# Substitutions in a minibinder against a Tos1 C-terminal domain protein

An exposed β-strand poses a double chemical problem: its backbone needs hydrogen-bond partners, while the mixed polar and nonpolar side chains around it need a complementary surface. Here the strand belongs to the cell wall protein YJL171C/Tos1 C-terminal domain-containing protein from Xylariales, and its partner is a 94-residue minibinder. Every structure and effect described comes from computational prediction, not measurement.

Target sequence: MRISSGLAIIAALVTHATAESNIVGPFALRITGKTDSSIDGYAWACHAGAATEGLCYTTGSGAVAGSVYEFYYNYTYDETYTYPGSISYVFSYEGENGTAVKVPSFLRLYPVWSSNVALALIPPSTSYGAPISLDFDSGLFYIAQLHDDTHWNFTAPVGEAPRNVSNFHICYQWTGGYWYRSLGWVLGYEGAAPQNPSCEPVNLGVESLAPS

Starting binder: MTAKELLDNKAGKKDLEVEDEIEIGDNIAAAFGKNGDNIVKKLIIVDDDGEGTRIYTFIGSDTESLKEYIKAVIETLDLDEDDKEELKEFVEKI

This is the structural model for those sequences.
Amino acid sequence: MRISSGLAIIAALVTHATAESNIVGPFALRITGKTDSSIDGYAWACHAGAATEGLCYTTGSGAVAGSVYEFYYNYTYDETYTYPGSISYVFSYEGENGTAVKVPSFLRLYPVWSSNVALALIPPSTSYGAPISLDFDSGLFYIAQLHDDTHWNFTAPVGEAPRNVSNFHICYQWTGGYWYRSLGWVLGYEGAAPQNPSCEPVNLGVESLAPS
Amino acid sequence: MTAKELLDNKAGKKDLEVEDEIEIGDNIAAAFGKNGDNIVKKLIIVDDDGEGTRIYTFIGSDTESLKEYIKAVIETLDLDEDDKEELKEFVEKI
Repeated sequence: MRISSGLAIIAALVTHATAESNIVGPFALRITGKTDSSIDGYAWACHAGAATEGLCYTTGSGAVAGSVYEFYYNYTYDETYTYPGSISYVFSYEGENGTAVKVPSFLRLYPVWSSNVALALIPPSTSYGAPISLDFDSGLFYIAQLHDDTHWNFTAPVGEAPRNVSNFHICYQWTGGYWYRSLGWVLGYEGAAPQNPSCEPVNLGVESLAPS
Repeated sequence: MTAKELLDNKAGKKDLEVEDEIEIGDNIAAAFGKNGDNIVKKLIIVDDDGEGTRIYTFIGSDTESLKEYIKAVIETLDLDEDDKEELKEFVEKI
């Protein structure tokens, strides 16, 4: 720790902080349709190239077993707030000695230039993910306190209040280098139409894994 | 305050039926146990000099998968390799 007369207050405040992390899991990621009730299944970590996984949709609940169906939720809190967390997955690769190396990696949402559908990907060896909140009562994920700027007026101090939003979709789309039915997030205001016409709105939720 | 003193005082240790715990110097302490129907709760407290105190609570019912996740997190910590190995050995005893 470095403290100088002119800067000691800021450095001392940082060095006295306590950070508390809760990590819950493993669980399955349940995918259920918001409008199409035939959509009822799970996400699995599907190869998307270059040590990157996508989140692919499958209906095989009775056959879902193994590490590609196992996810974690890592979140922090203090005495006042529970902060948005990150969905994570344990990426495994072969190290120099042929020994398996396991690294927690985090779900992110990647916008692309040609679409309003951001891809859900788990890239290699990240230290953080997209800030995603979990409603512990419903077990559903959402993104907290997003601003809809459709009607912002810079000459008046009041715009629409931020809202908790769930814009998850499953879409037939290129996911890295592969064609899958995979998880995405539709950018824009809540209810914006996806450019990709195959997208269906879904809930993304936690489901306890069967005992192994 | 030492990591052990923090571990003993933390609310996260409340409702934990402690099965084992470890101390590694003044800066690292961990405990594990059960809370209800095979839910494993593990606490790892790391007090890194200059970076503040970090407390990790792991909760899950699948002990093998959870052990692997905990060990992967330990590898990401800014600790000496000997301390990381000692923590991972502790996690394996669970």

Initially, Thr53, Ile55, Thr57 and Ile59 in the binder's fourth strand pair with the target backbone from Ala17 to Gly25. The binder's third helix lies against target Glu70, Tyr72, Val90, Lys102 and Pro104. Each candidate modifies the best binder so far, called the baseline, and is compared with it.

## Isoleucine in place of Leu66

With isoleucine in place of Leu66, predicted binding is weaker. This third-helix leucine only grazes target Gly25 and Tyr72, whereas isoleucine makes a backbone hydrogen bond to Tyr72. That gain does not explain the result, though β-branching may suit the helix poorly.

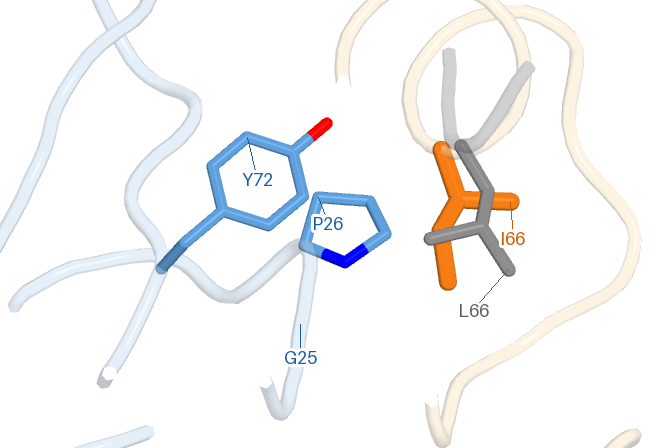
Isoleucine (orange) in place of Leu66 (gray), with target Gly25, Pro26 and Tyr72 (blue). In every panel, a dashed line is a polar contact in that particular model; the text goes by what most predictions agree on, which may be fewer bonds.

## Threonine in place of Ile55

Threonine in place of Ile55 is favored by the calculation and enters the baseline. It keeps the backbone bonds to target Ala19 and Ser21 and the contact with Glu20, giving up packing against Thr18. A smaller, polar side chain that retains strand-favoring β-branching plausibly suits these polar neighbors.

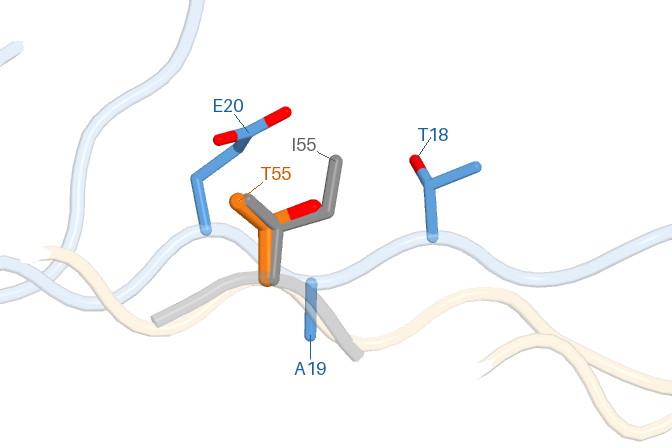
Threonine in place of Ile55, beside target Thr18, Ala19 and Glu20.

## Methionine in place of Asp62

Methionine in place of Asp62 is predicted to diminish binding. The loop aspartate rests on target Pro26, near the like charge of target Glu70. Methionine removes that charge but finds no stable partner. Elsewhere, binder Leu66 gains contact with target Tyr72 while binder Thr76 leaves target Pro104, so the losses may outweigh the gains.

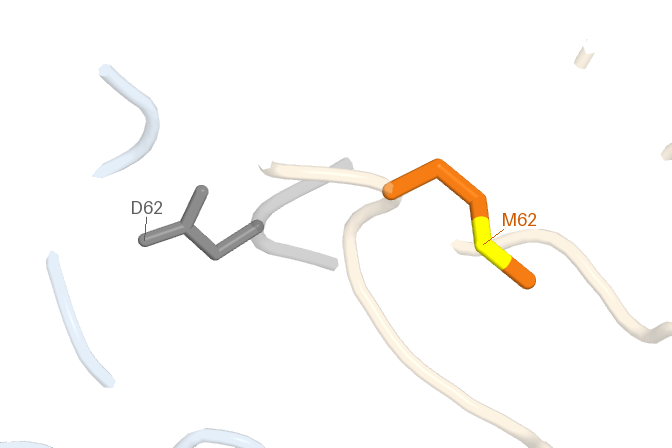
Methionine in place of Asp62, with the old binder laid onto the new pose and no target residue close enough to draw.

## Serine in place of Ile59, leucine in place of Ser61

This candidate, with serine in place of Ile59 and leucine in place of Ser61, comes out far behind in the prediction. In the baseline, Ile59 pairs with target Ile23 and Gly25, and loop residue Ser61 brushes target Gly25, Leu209 and Pro211. The candidate cannot be placed reliably, and this comparison cannot separate the two substitutions.

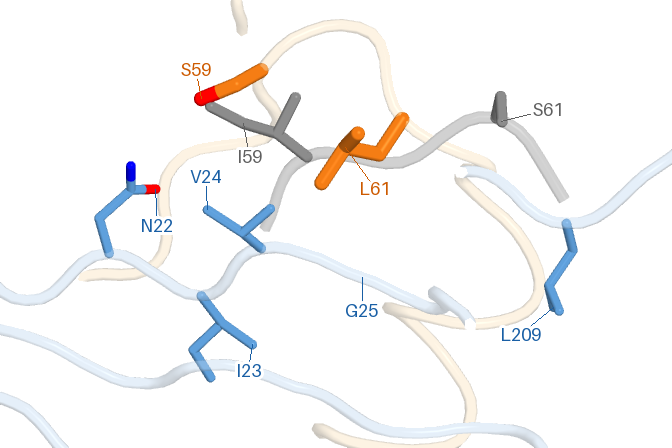
Serine and leucine in place of Ile59 and Ser61, with target Asn22 through Gly25 and Leu209.

## Asparagine in place of Thr53

Predicted affinity is lower with asparagine in place of Thr53. Threonine hydrogen-bonds to target His16 and pairs with the backbone of Ala17 and Ala19. Asparagine touches target Thr18 but keeps only the Ala19 pairing, suggesting that a poorer strand former loosens this end of the sheet.

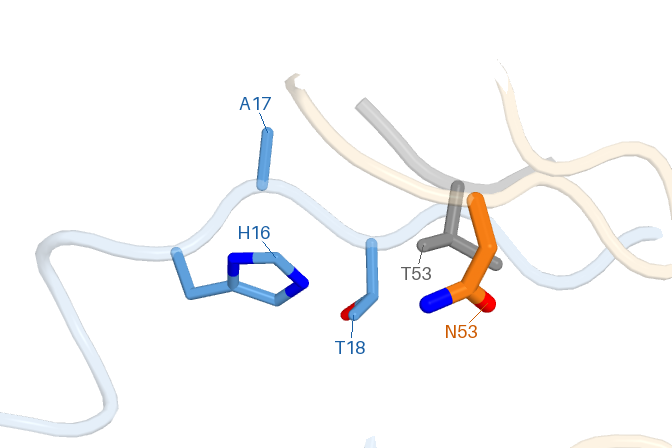
Asparagine in place of Thr53, alongside target His16, Ala17 and Thr18.

## Phenylalanine in place of Tyr69

The calculation strongly disfavors phenylalanine in place of Tyr69. From the third helix, tyrosine nestles among target Ile23, Tyr72, Val90 and Pro104 and hydrogen-bonds to Asn74 and Ser88. The rigid ring may need its hydroxyl to sit well here, but the candidate yields no dependable complex to confirm this.

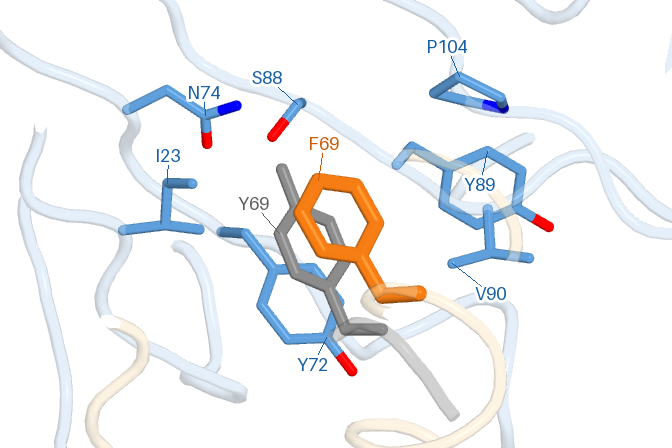
Phenylalanine in place of Tyr69, among target Ile23, Tyr72, Asn74, Ser88, Val90 and Pro104.

## Tyrosine in place of Ser65

Tyrosine in place of Ser65 makes predicted binding much weaker. The small helix residue fits against target Pro26, hydrogen-bonds to Glu70 and makes a backbone hydrogen bond to Tyr72. With tyrosine the binder's placement becomes uncertain, probably because this junction has no room for a ring.

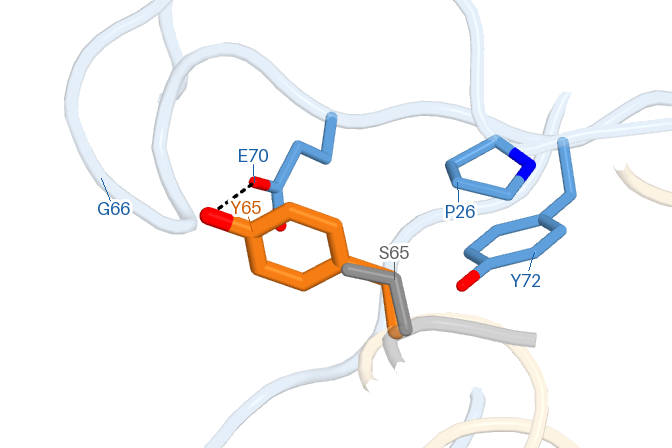
Tyrosine in place of Ser65, near target Pro26, Gly66, Glu70 and Tyr72.

## Serine in place of Ile59

On its own, serine in place of Ile59 is predicted to boost binding, and it is carried forward. The backbone bonds to target Ile23 and Gly25 are unchanged, so the contacts do not explain the gain. The result does implicate leucine at binder position 61 in the earlier pair's large loss.

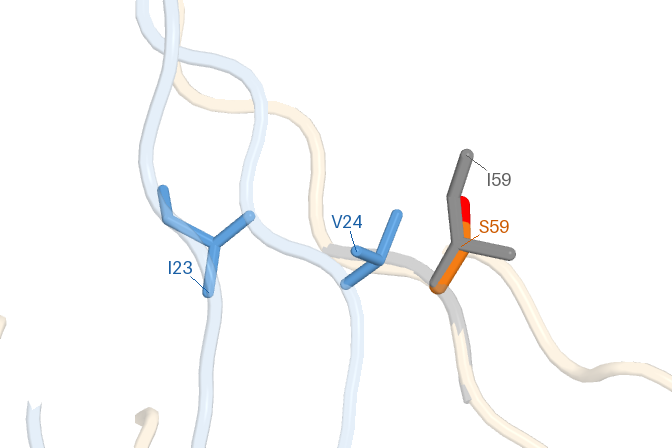
Serine in place of Ile59, beside target Ile23 and Val24.

## Glutamine in place of Tyr69

With glutamine in place of Tyr69, predicted affinity is far lower. Tyrosine covers target Ile23, Tyr72, Val90 and Pro104, and a polar amide is presumably a poor match for that largely nonpolar patch. No trustworthy bound arrangement emerges.

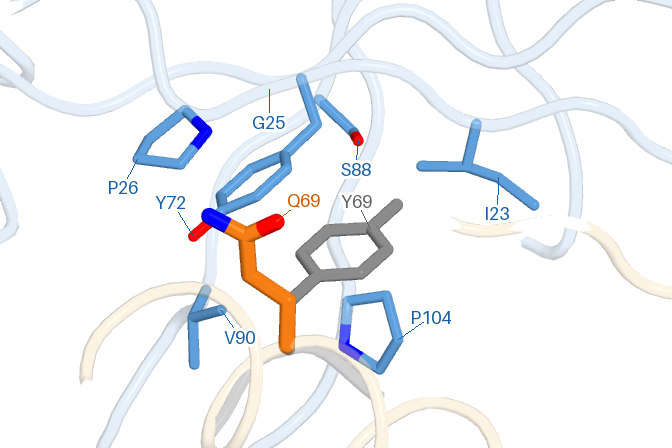
Glutamine in place of Tyr69, laid onto the earlier design's pose, with target Ile23, Tyr72, Ser88, Val90 and Pro104.

## Arginine in place of Thr55, leucine in place of Thr76

Together, arginine in place of Thr55 and leucine in place of Thr76 are heavily disfavored by the calculation. In the third helix, leucine keeps the contact with target Pro104 and adds Thr126. However, arginine loses the backbone pairing with target Ala19, binder Lys10 loses its salt bridge to target Glu20, and binder Asp62 leaves target Pro26. Arginine might displace the lysine, although neither substitution is tested alone.

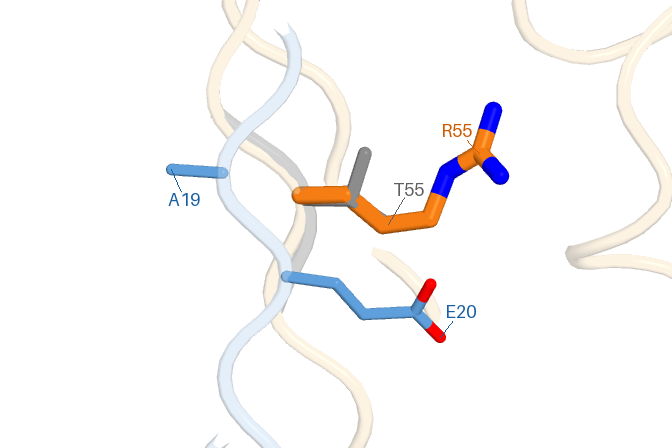
Arginine in place of Thr55, next to target Ala19 and Glu20.

## Isoleucine in place of Tyr69, leucine in place of Ala72

Predicted binding is far weaker with isoleucine in place of Tyr69 and leucine in place of Ala72. Both original residues touch target Pro104, and the alanine also meets target Lys102. Redistributing bulk along this helix face may spoil its fit, but the modelled complex is too uncertain to assign a cause.

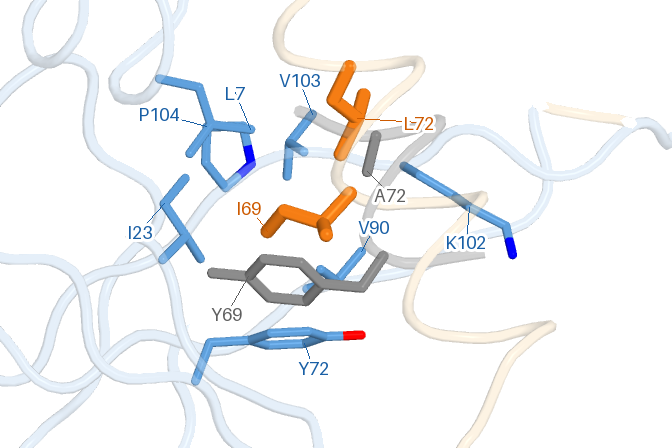
Isoleucine and leucine in place of Tyr69 and Ala72, facing target Ile23, Tyr72, Val90 and Lys102 through Pro104.

## Valine in place of Glu23, aspartate in place of Thr53

Valine in place of Glu23, combined with aspartate in place of Thr53, comes out behind in the prediction. Binder position 23, in the first strand, has no lasting target contact in either form. Aspartate hydrogen-bonds to target Thr18 but forfeits pairing with Ala17 and Ala19. This echoes the asparagine candidate, though valine may also contribute.

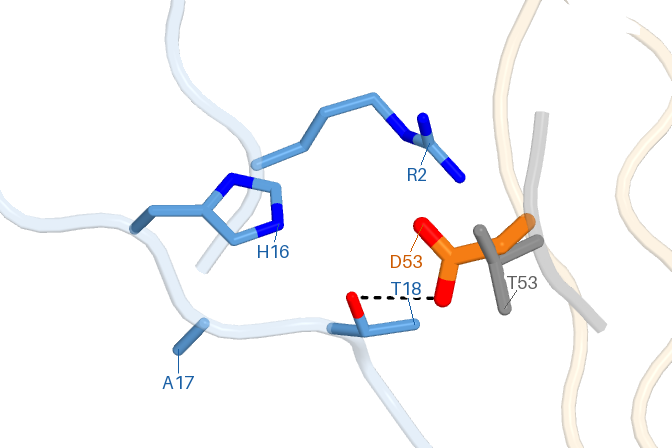
Aspartate in place of Thr53, with target Arg2, His16, Ala17 and Thr18.

## Glutamate in place of Asp82

Glutamate in place of Asp82 leaves predicted affinity about the same and is not retained. The charge is conserved, and neither residue engages the target steadily from the fourth helix.

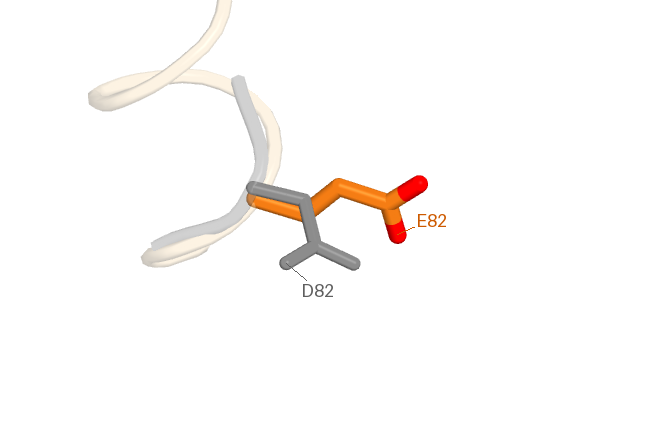
Glutamate in place of Asp82, with no target residue near enough to show.

## Asparagine in place of Asp62

Asparagine in place of Asp62 comes out roughly level in the prediction, so the baseline stands. The amide stays against target Pro26, removes the like charge near Glu70 and adds a hydrogen bond to Ser212, apparently for little net benefit.

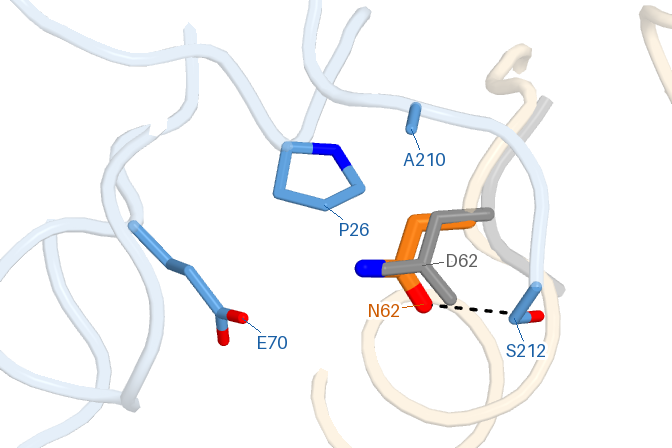
Asparagine in place of Asp62, amid target Pro26, Glu70, Ala210 and Ser212.

## Glutamate in place of Asp8

Predicted binding is essentially unchanged by glutamate in place of Asp8. Neither acid makes a persistent target contact from the first helix, and the baseline keeps aspartate.

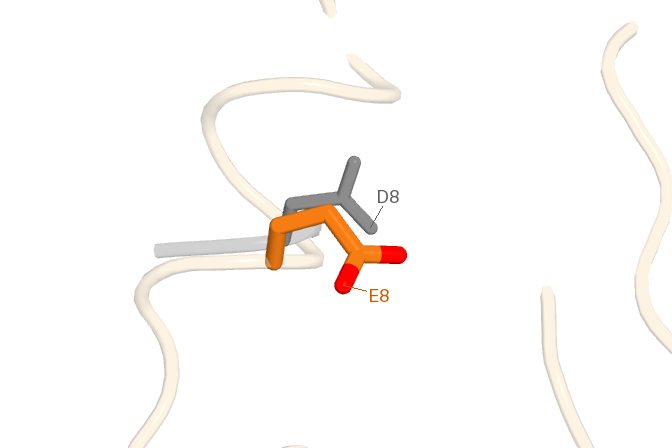
Glutamate in place of Asp8, with no target residue within drawing distance.

## Phenylalanine in place of Ser65, isoleucine in place of Leu66

Phenylalanine in place of Ser65 and isoleucine in place of Leu66 are together predicted to diminish binding sharply. Phenylalanine cannot reproduce serine's hydrogen bond to target Glu70, and no reliable placement is found. Crowding is plausible, as with tyrosine, but the isoleucine was itself disfavored earlier and may share the blame.

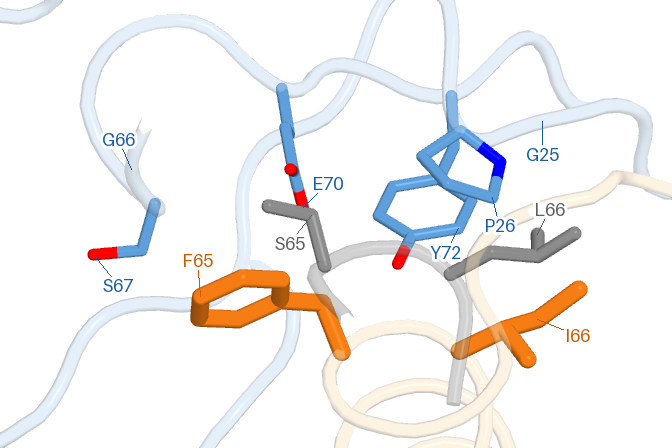
Phenylalanine and isoleucine in place of Ser65 and Leu66, near target Gly25, Pro26, Glu70 and Tyr72.

## Histidines in place of Glu51 and Thr55

Histidines in place of Glu51 and Thr55 give much lower predicted affinity. Binder loop position 51, which skimmed target Thr15 through Ala17, now skims only Ala17. Binder positions 53 and 55 both lose their backbone bonds to target Ala19. Disrupted pairing is a likely cause, though neither histidine can be singled out.

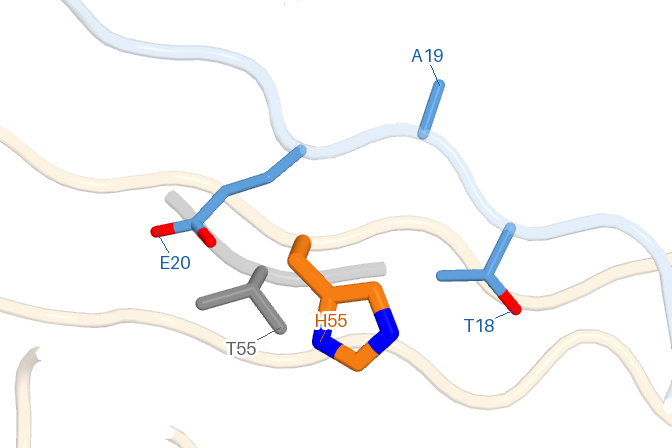
Histidine in place of Thr55, beside target Thr18, Ala19 and Glu20.

## Asparagine in place of Asp62, methionine in place of Tyr69

With asparagine in place of Asp62 and methionine in place of Tyr69, the candidate comes out ahead in the prediction and becomes the baseline. Asparagine remains against target Pro26 without a charge to repel Glu70. Methionine gives up target Ile23 and the Ser88 hydrogen bond but still covers Tyr72, Val90 and Pro104. Binder Ala72 and Val73 gain contacts with target Val103 and Pro104, respectively.

Because asparagine alone was neutral, methionine probably drives the gain, although the two may cooperate. Its flexible, unbranched chain may let the helix settle closer.

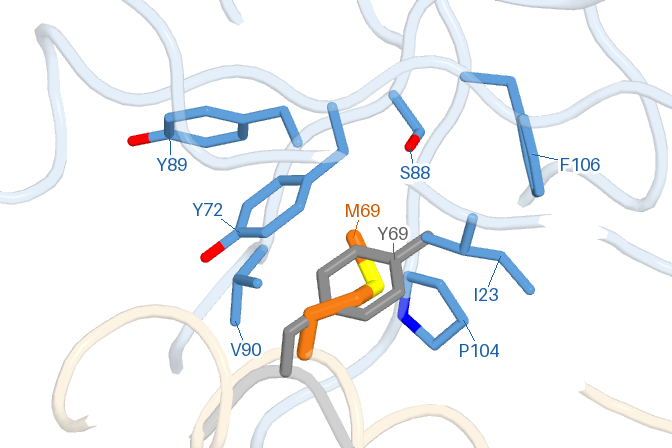
Methionine in place of Tyr69, among target Ile23, Tyr72, Ser88, Val90 and Pro104.

## The resulting design and its lessons

The best design overall carries Thr55, Ser59, Asn62 and Met69. Its modelled interface is confident, and its predicted binding is far stronger than the starting binder's.

Final binder: MTAKELLDNKAGKKDLEVEDEIEIGDNIAAAFGKNGDNIVKKLIIVDDDGEGTRTYTFSGSNTESLKEMIKAVIETLDLDEDDKEELKEFVEKI

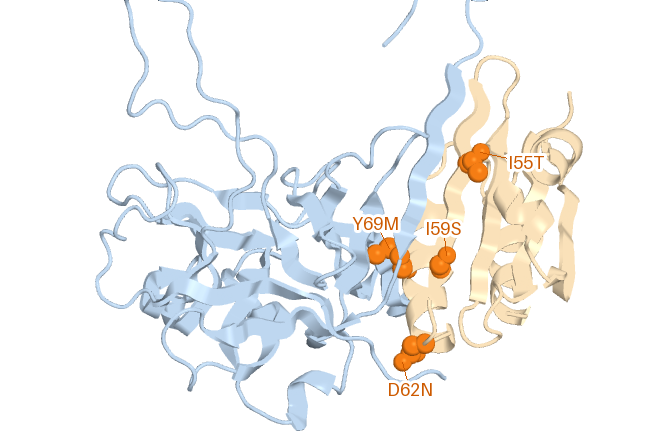
The final complex, with the target pale blue, the binder pale orange and side chains that differ from the start as orange spheres.

The predictions favor continuous backbone pairing between binder positions 53, 55, 57 and 59 and target Ala17 through Gly25. Small hydroxyl-bearing residues serve well: threonine at 53 and 55, and serine at 59. Candidates with asparagine or aspartate at 53, or arginine or histidine at 55, lose pairing and fall behind. The final binder also retains the salt bridge from its Lys10 to target Glu20.

On the binder's third helix, the predictions favor a small hydrogen-bonding serine at 65, leucine over isoleucine at 66, and a flexible, nonpolar methionine at 69, where tyrosine is also workable. They argue against aromatic rings at 65, phenylalanine or glutamine at 69, and isoleucine at 69 combined with leucine at 72. In the preceding loop, they favor short polar residues over larger nonpolar ones: serine at 61, and asparagine or aspartate at 62 against target Pro26.